Target, a VapC family toxin of a type II toxin-antitoxin system from an unclassified Veillonella: MNILLDTHILLWLLFDDSKLSNNCKNILSSQDTYIFFSVISLWEIEIKHNKYPDRFPYDAEIVYKLAKQSGLRLLSLSPENIFMIRTLTRTESAKAHHDPFDKIMISQAKAERMQFITHDELLLGYNEPCVSWV

Starting nanobody, numbered sequentially along the chain: QVQLQESGGGLVQPGGSLRLSCAASGSISSFIGLGWYRQDPGKGRELVALIVDGDLTSYAGSVKGRFTISRDNAKNTVYLEMSSLKPEDTAVYYCNAARNKGRFLGAHFWGQGTQVTVSS

Structure prediction before any mutation:
């Protein structure tokens, strides 16, 4: 199974794994599981580091290096990942969602046939079986 | 199992300097990341300094330019050189080591902490 981490799960995995649920840890520890992080997460991290360096003391380069050394695989952004954005729908009753980083990463997971894992309940508003709350 | 022991904390005047040391019971070259965190009473731990892959470092904005993290693999020790200390640097400082053990979920090892107090 191929898993794509959202940015918060990535940062928790690298820096504060006590925030990961036992279920999340079990999924990520499975021998049949390959774990990816998006280049989009690196972009989000760089922006947050520049804006809030005390809350995000790690920049994109240190996260990239640490993630690679942890055995995580980088998922690059392809045009097909972007084209997939137009296919995303939300349920009629779902609250609005405006975070472009999460939206493009869900599109990447859909296009690449990965499971996107998140702790953000707002993302459950997408009509996408590839989105899992953990 | 790796054990970490911090030392070098103490009481210092504003503008002063301290060097914290963290001795590991095993080889630190096997860790993917080594860091220093600090904690005020009643608050969560915050990352202060991180060293990855031997040379790549990162710092919290409030300490950048004043603190330097380094490592000595031969002595299995990680250091935090602290200068231009301010009262707001008062905290318990913890050493952390992260290791990739097989299934990428690395173990985080923590020391017991060392108190740094900067008196105004």
């Amino acid at each position: 199974m191929n898993i794509l981490l959202d940015t918060h799960i990535l940062l928790w995995l690298l820096f504060d794994d006590s925030k990961l649920s036992n279920n999340c840890k079990n999924i990520l520890s499975s021998q049949d599981t390959y774990i990816f992080f998006s280049v989009i997460s690196l972009w989000e991290i760089e922006i947050k580091h520049n804006k809030y360096p005390d809350r995000f003391p790690y920049d994109a380069e240190i996260v990239y290096k640490l993630a690679k050394q942890s055995g995580l695989r980088l998922l690059s952004l392809s045009p097909e990942n972007i084209f997939m954005i137009r296919t995303l729908t939300r349920t009629e009753s779902a609250k609005a969602h405006h975070d472009p980083f999460d939206k493009i990463m869900i599109s990447q997971a859909k296009a690449e046939r990965m499971q996107f894992i998140t702790h953000d309940e707002l993302l459950l508003g997408y009509n996408e079986p590839c989105v899992s709350w953990v | 199992q790796v054990q970490l022991q911090e030392s070098g904390g103490g009481l210092v005047q504003p503008g002063g300097s301290l060097r914290l040391s963290c001795a590991a019971s095993g080889s630190i070259s096997s860790f993917i990341g080594l860091g220093w965190y600090r904690q005020d009473p009643g608050k969560g731990r915050e990352l202060v300094a991180l060293i990855v892959d031997g040379d790549l470092t990162s710092y919290a904005g409030s300490v950048k330019g004043r603190f330097t993290i380094s490592r000595d693999n031969a002595k299995n020790t990680v250091y935090l050189e602290m200068s231009s200390l301010k009262p707001e640097d008062t905290a318990v400082y913890y050493c952390n080591a992260a290791r990739n053990k097989g299934r990428f979920l690395g173990a985080h090892f923590w020391g017991q902490g060392t108190q740094v107090t900067v008196s105004s």

All structures and outcomes here are computed predictions, and none has been tested by experiment.

## Variant 1: D53E and S58D

Q: How does the binder fare with D53E and S58D, both in CDR2?

A: Predicted affinity falls sharply. In the starting design, D53 forms a salt bridge with target K65 and a hydrogen bond to Q69, while S58 hydrogen-bonds to the backbone of target P57 and rests against I62. The variant has no reliable pose. An acid at 58 may be repelled by the target's nearby D59, but neither change is tested alone.

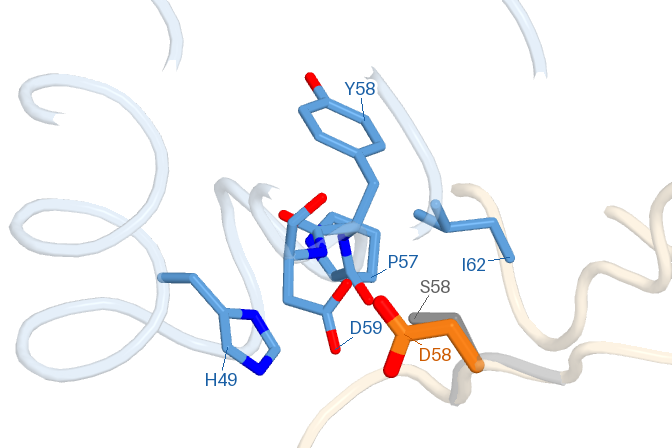
S58D laid onto the earlier pose near target P57, D59 and I62, with the old side chain gray, the new one orange and target residues blue. Dashes in these pictures mark polar contacts in a single prediction; the text counts only contacts that most of the models share.

## Variant 2: D53Y, S58W and R103E

Q: What follows from the aromatic changes D53Y and S58W, together with R103E in CDR3?

A: The variant underperforms in silico, and it docks differently. Y53 leaves target K65 and Q69 to hydrogen-bond with D17. W58 lies against target I62 and K65, without serine's bond to P57. E103 gives up arginine's hold on target Q31 and only grazes W12 and R55. With the whole pose shifted, no single change can be blamed.

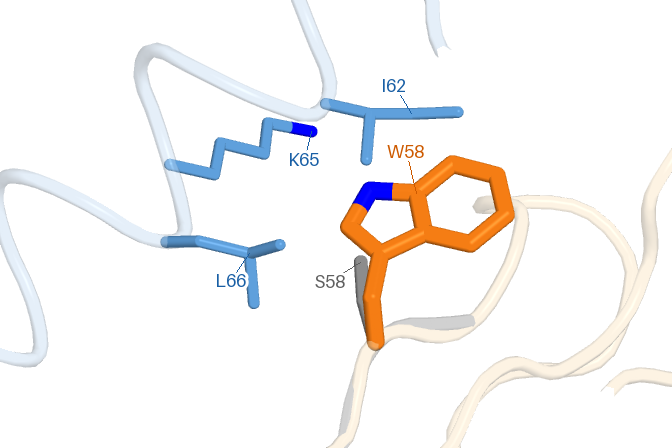
S58W with target I62, K65 and L66, the old binder laid onto the new pose.

## Variant 3: F104Y

Q: What does adding a hydroxyl in CDR3, through F104Y, do?

A: Predicted affinity stays about level, so the starting design remains the current lead. F104 sits against target L28 and I35. Tyrosine keeps I35, trades L28 for G71 and L72, and hydrogen-bonds to the backbone of target T33, as binder R103 now does too. The new bonds may simply offset the packing given up.

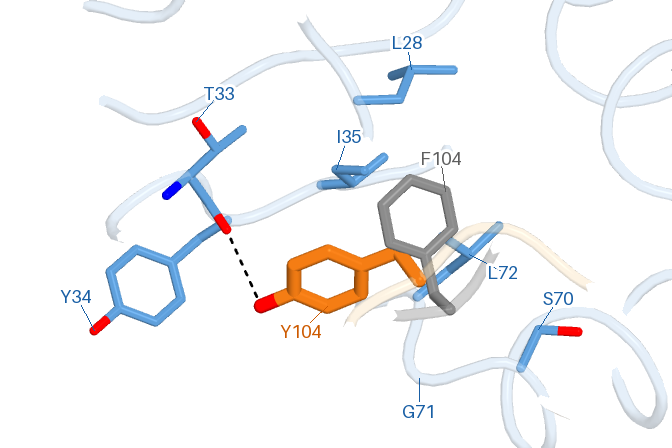
F104Y among target L28, T33, I35, G71 and L72.

## Variant 4: S58R

Q: What happens when S58R places a long, positive side chain in CDR2?

A: This change is predicted to strengthen binding, and the variant becomes the current lead. Arginine drops serine's bond to target P57 but keeps the I62 contact and forms salt bridges with D59 and E61. Matching this acidic patch plausibly explains the gain.

Elsewhere, binder R45 pairs with target D16, and binder Y37 and H108 hydrogen-bond to the backbones of target F15 and L13, respectively. Binder L56 loses touch with target E61.

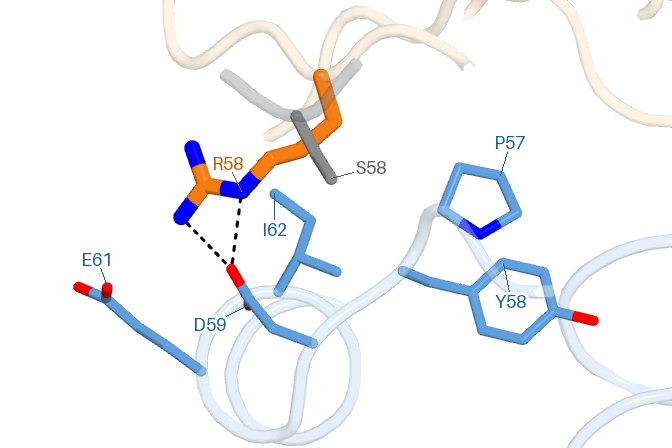
S58R beside target P57, D59, E61 and I62.

## Variant 5: D53G

Q: How does removing a CDR2 side chain with D53G play out?

A: The variant is predicted to bind more weakly. In the current lead, D53 leans on target Q69 and hydrogen-bonds to it, whereas glycine hardly reaches it. A new contact between binder H108 and target L14 does not compensate. The lost bond probably matters, and glycine may also loosen the loop.

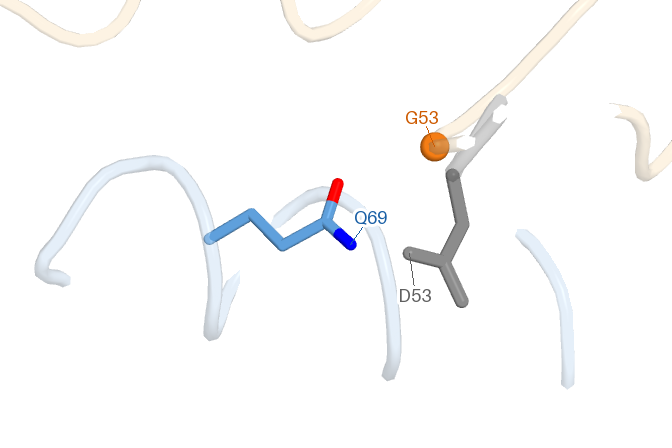
D53G next to target Q69.

## Variant 6: R58I

Q: What if R58I makes this CDR2 position hydrophobic?

A: The modelled interface deteriorates. Isoleucine lies against target P57 and I62 but cannot form arginine's salt bridges with D59 and E61. The binder also loses the contacts of its I32 with target Q69, R45 with D16, and V52 with I62. A greasy, branched side chain seems a poor substitute beside the acidic patch.

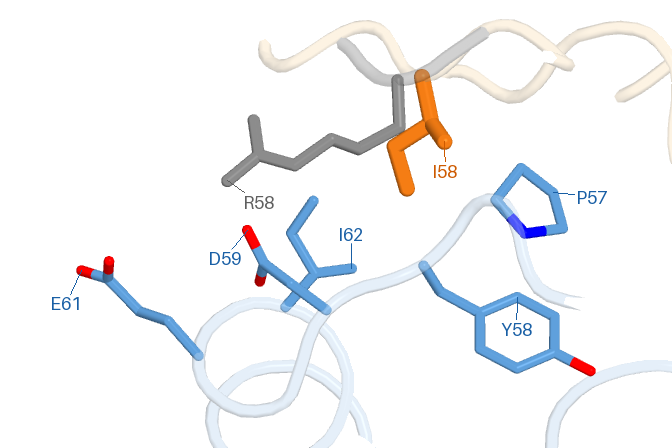
R58I with target P57, D59, E61 and I62.

## Variant 7: L50Y and D53W

Q: What comes of putting aromatic rings into CDR2 with L50Y and D53W?

A: Together they are predicted to weaken binding. Y50 keeps leucine's contacts with target F15 and I62 and adds L66, while binder L56 regains target E61. W53 still touches target Q69 but no longer hydrogen-bonds to it. That loss echoes D53G, though crowding at position 50 could also contribute.

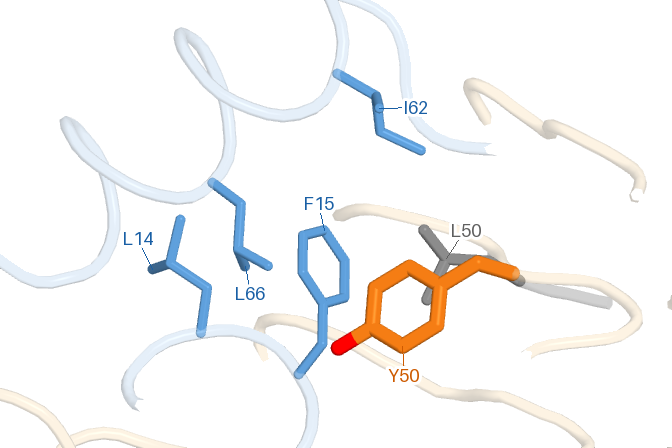
L50Y among target L14, F15, I62 and L66.

## Variant 8: L105W

Q: How does the design respond to a larger CDR3 residue, L105W?

A: Predicted binding is essentially unchanged, and the current lead stays. L105 only brushes target S29 and S70. Tryptophan settles against target L13, K25 and L28 and hydrogen-bonds to S29. The contacts do not explain why this fuller fit brings no gain.

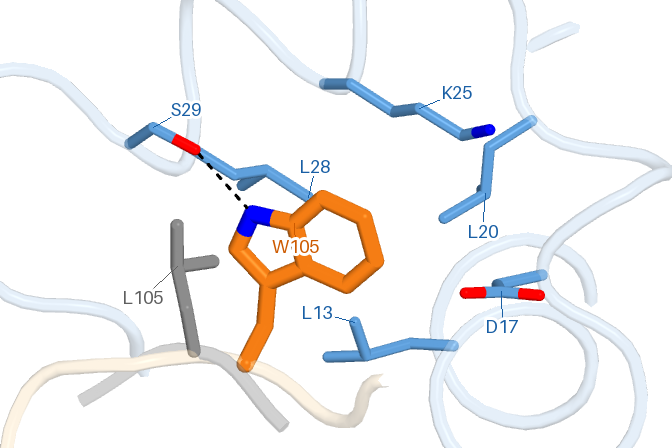
L105W with target L13, K25, L28 and S29.

## Variant 9: L50W and L105F

Q: What is the effect of L50W in CDR2 combined with L105F in CDR3?

A: The variant underperforms by a wide margin in silico. W50 adds target L66 to leucine's F15 and I62 contacts, and F105 reaches target L13, L28 and S29, where leucine made little contact. Binder L56 regains target E61, but binder R45 loses its salt bridge to D16. Since position 105 tolerates tryptophan, bulk at 50 is the likelier cause, though this is not isolated.

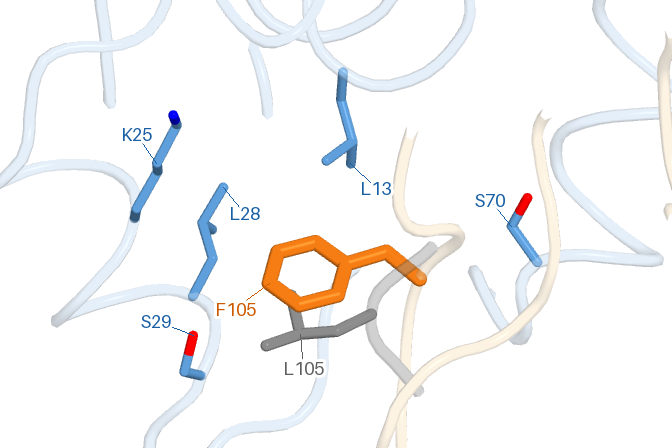
L105F near target L13, L28 and S29.

## Variant 10: L50D and F104N

Q: What happens when L50D and F104N turn hydrophobic residues in CDR2 and CDR3 polar?

A: The modelled interface deteriorates severely. In the current lead, L50 meets target F15 and I62, and F104 meets target L13 and I35. The variant cannot be placed with confidence. Burying aspartate or asparagine against such oily surfaces is probably costly, and either change or both could be responsible.

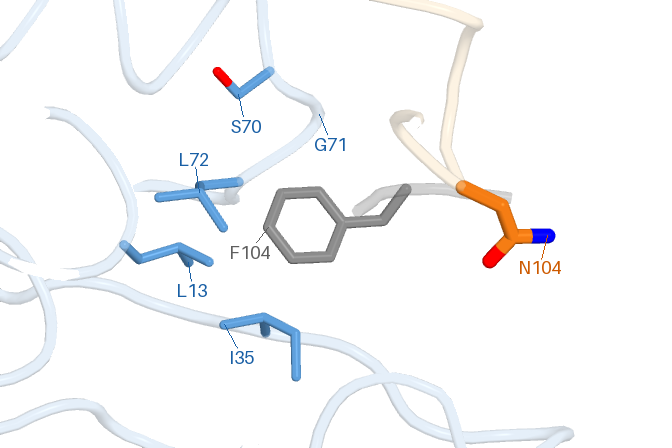
F104N laid onto the earlier pose near target L13, I35 and L72.

## Variant 11: G33F, R58N and L105S

Q: How do G33F in CDR1, R58N in CDR2 and L105S in CDR3 fare together?

A: Predicted affinity rises, and this variant takes over as the current lead. Where G33 scarcely touched target L66, phenylalanine lies against both L66 and F15. Binder L47 also gains target F15. N58 gives up the salt bridges but hydrogen-bonds to the backbone of target D59 and contacts target Y58 and I62. S105, replacing a barely engaged leucine, makes no lasting contact.

Binder N100 loses target S70, and binder H108 loses target L13 and F15. Filling the hydrophobic space at 33 is a plausible source of the gain, but the changes are not separated.

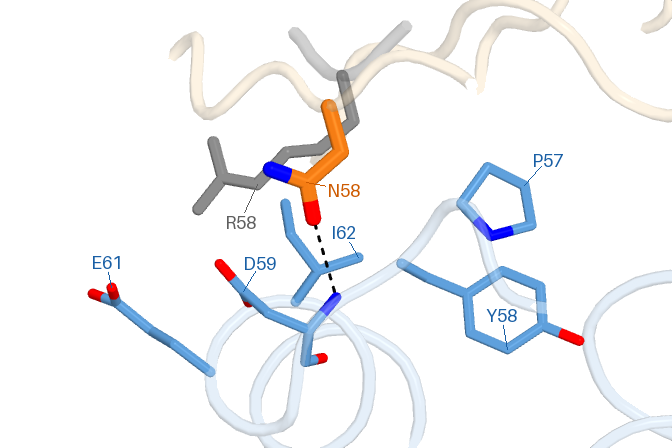
R58N beside target Y58, D59, E61 and I62.

## Variant 12: L56F, G102S and R103P

Q: What results from L56F in CDR2 with G102S and R103P in CDR3?

A: The combination is predicted to weaken binding greatly, and no dependable pose emerges. In the current lead, L56 rests on target E61, I62 and K65. G102 lies lightly against a surface that includes target L13, L28 and I35, and R103 hydrogen-bonds to the backbones of target S30 and T33. Replacing flexible glycine and adding rigid proline may distort CDR3, although L56F could share the blame.

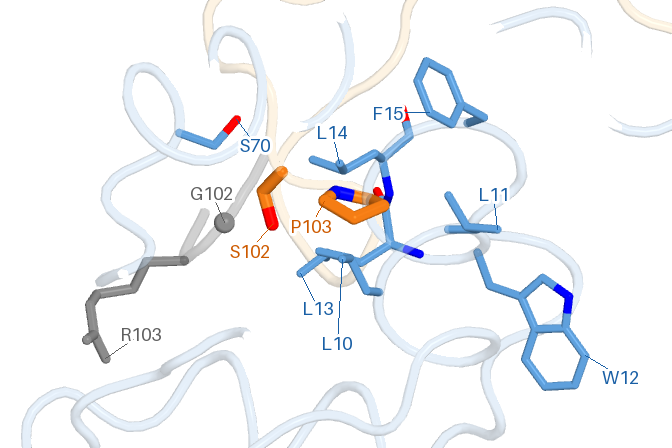
R103P and G102S laid onto the earlier pose near target L13, L14, F15 and S70.

## Variant 13: V52E and K101M

Q: What if V52E adds a charge to CDR2 while K101M removes one from CDR3?

A: Predicted affinity falls steeply, with no trustworthy pose. In the current lead, V52 nestles against target I62, K65 and L66, and K101 touches target L14 and hydrogen-bonds to its backbone. Glutamate probably suits the largely hydrophobic site at 52 poorly, and methionine's side chain cannot donate a hydrogen bond. Their separate effects are unknown.

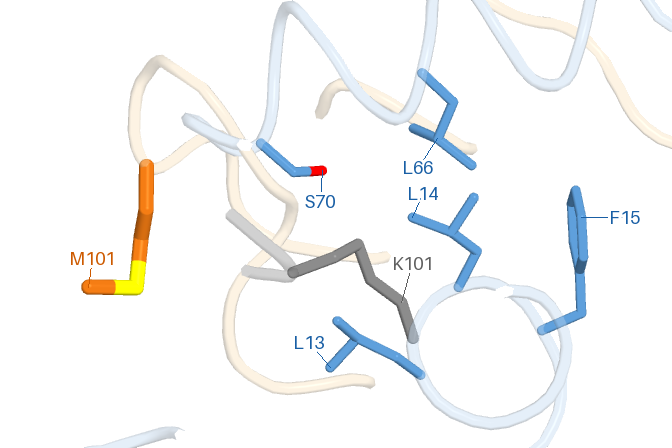
K101M laid onto the earlier pose near target L14, L66 and S70.

## Variant 14: V52I and N58G

Q: How does the binder respond to V52I and N58G in CDR2?

A: It is predicted to bind more tightly, making this the current lead. Both positions actually touch less. I52 keeps only target I62, and G58 loses asparagine's bond to D59, merely skimming target P57 and I62.

The gains lie elsewhere. Binder Y59 forms a backbone-to-backbone hydrogen bond with target P57, the backbone of binder K101 bonds to target S70, and binder H108 bonds to target D17. Glycine may let the neighboring backbone approach more closely, but V52I could also contribute.

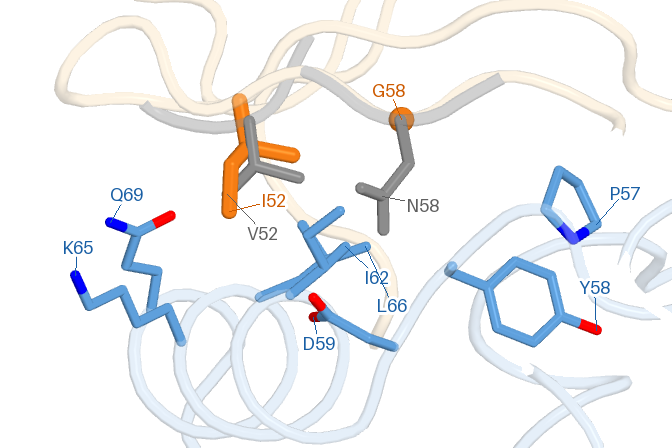
V52I and N58G with target P57, D59, I62, K65 and L66.

## Variant 15: F33Y, L56Y and F104Y

Q: What does introducing tyrosine in each CDR, through F33Y, L56Y and F104Y, do?

A: The variant performs about the same in silico, so the current lead stands. Y33 keeps target F15 and L66, while Y56 trades target E61 and I62 for K65. Y104 retains target L13, D17 and L28, swaps L20 and K25 for S29, and hydrogen-bonds to D17 and, through its backbone, S70.

Binder G102 and R103 gain hydrogen bonds to target Q69 and S29, respectively. However, binder K101 loses target L14, and binder D53 now bonds to Q69 through its backbone instead of its side chain. These exchanges appear to cancel.

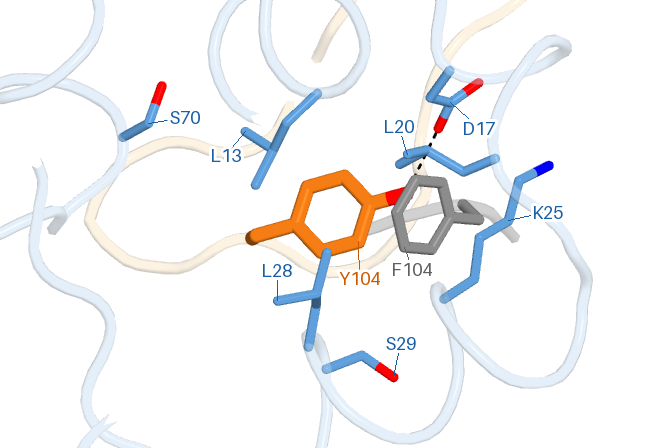
F104Y with target L13, D17, L28, S29 and S70, the old binder laid onto the new pose.

## What the target wants

The best design overall is variant 14, which carries G33F, V52I, S58G and L105S relative to the start. It has a confidently modelled interface and is predicted to bind far more tightly than the starting nanobody.

Final sequence: QVQLQESGGGLVQPGGSLRLSCAASGSISSFIFLGWYRQDPGKGRELVALIIDGDLTGYAGSVKGRFTISRDNAKNTVYLEMSSLKPEDTAVYYCNAARNKGRFSGAHFWGQGTQVTVSS

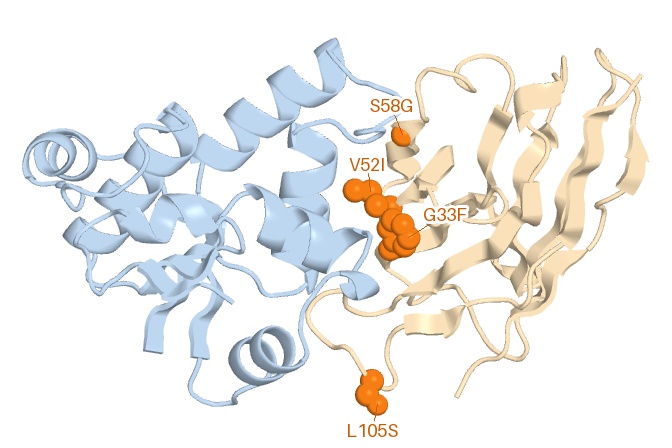
The final complex, with the target pale blue, the binder pale orange and the side chains that differ from the start as orange spheres.

The predictions favor a hydrophobic center over target F15, Y58, I62 and L66, supplied by binder I32, F33, L47, L50, I52 and L56. An aromatic ring suits position 33, and moderately sized aliphatic residues suit 50 and 52. Binder position 104 does similarly well with phenylalanine or tyrosine, facing target L13 and L28, while 105 needs no firm contact.

Around this center, the favored design keeps polar links from binder D53 to target Q69, K101 to L14 and S70, H108 to D17, Y37 to F15, and G61 and S62 to D54. At binder position 58, arginine helps on its own, apparently by pairing with target D59 and E61. Charge is not essential there, since the best design uses glycine beside a backbone bond from binder Y59 to target P57.

The predictions argue against glycine at 53 and isoleucine in place of arginine at 58. With less certainty, because these changes come only in combinations, they also disfavor acids at 50, 52 or 58, large rings at 50 or 53, asparagine at 104, methionine at 101, and stiffening CDR3 at 102 and 103.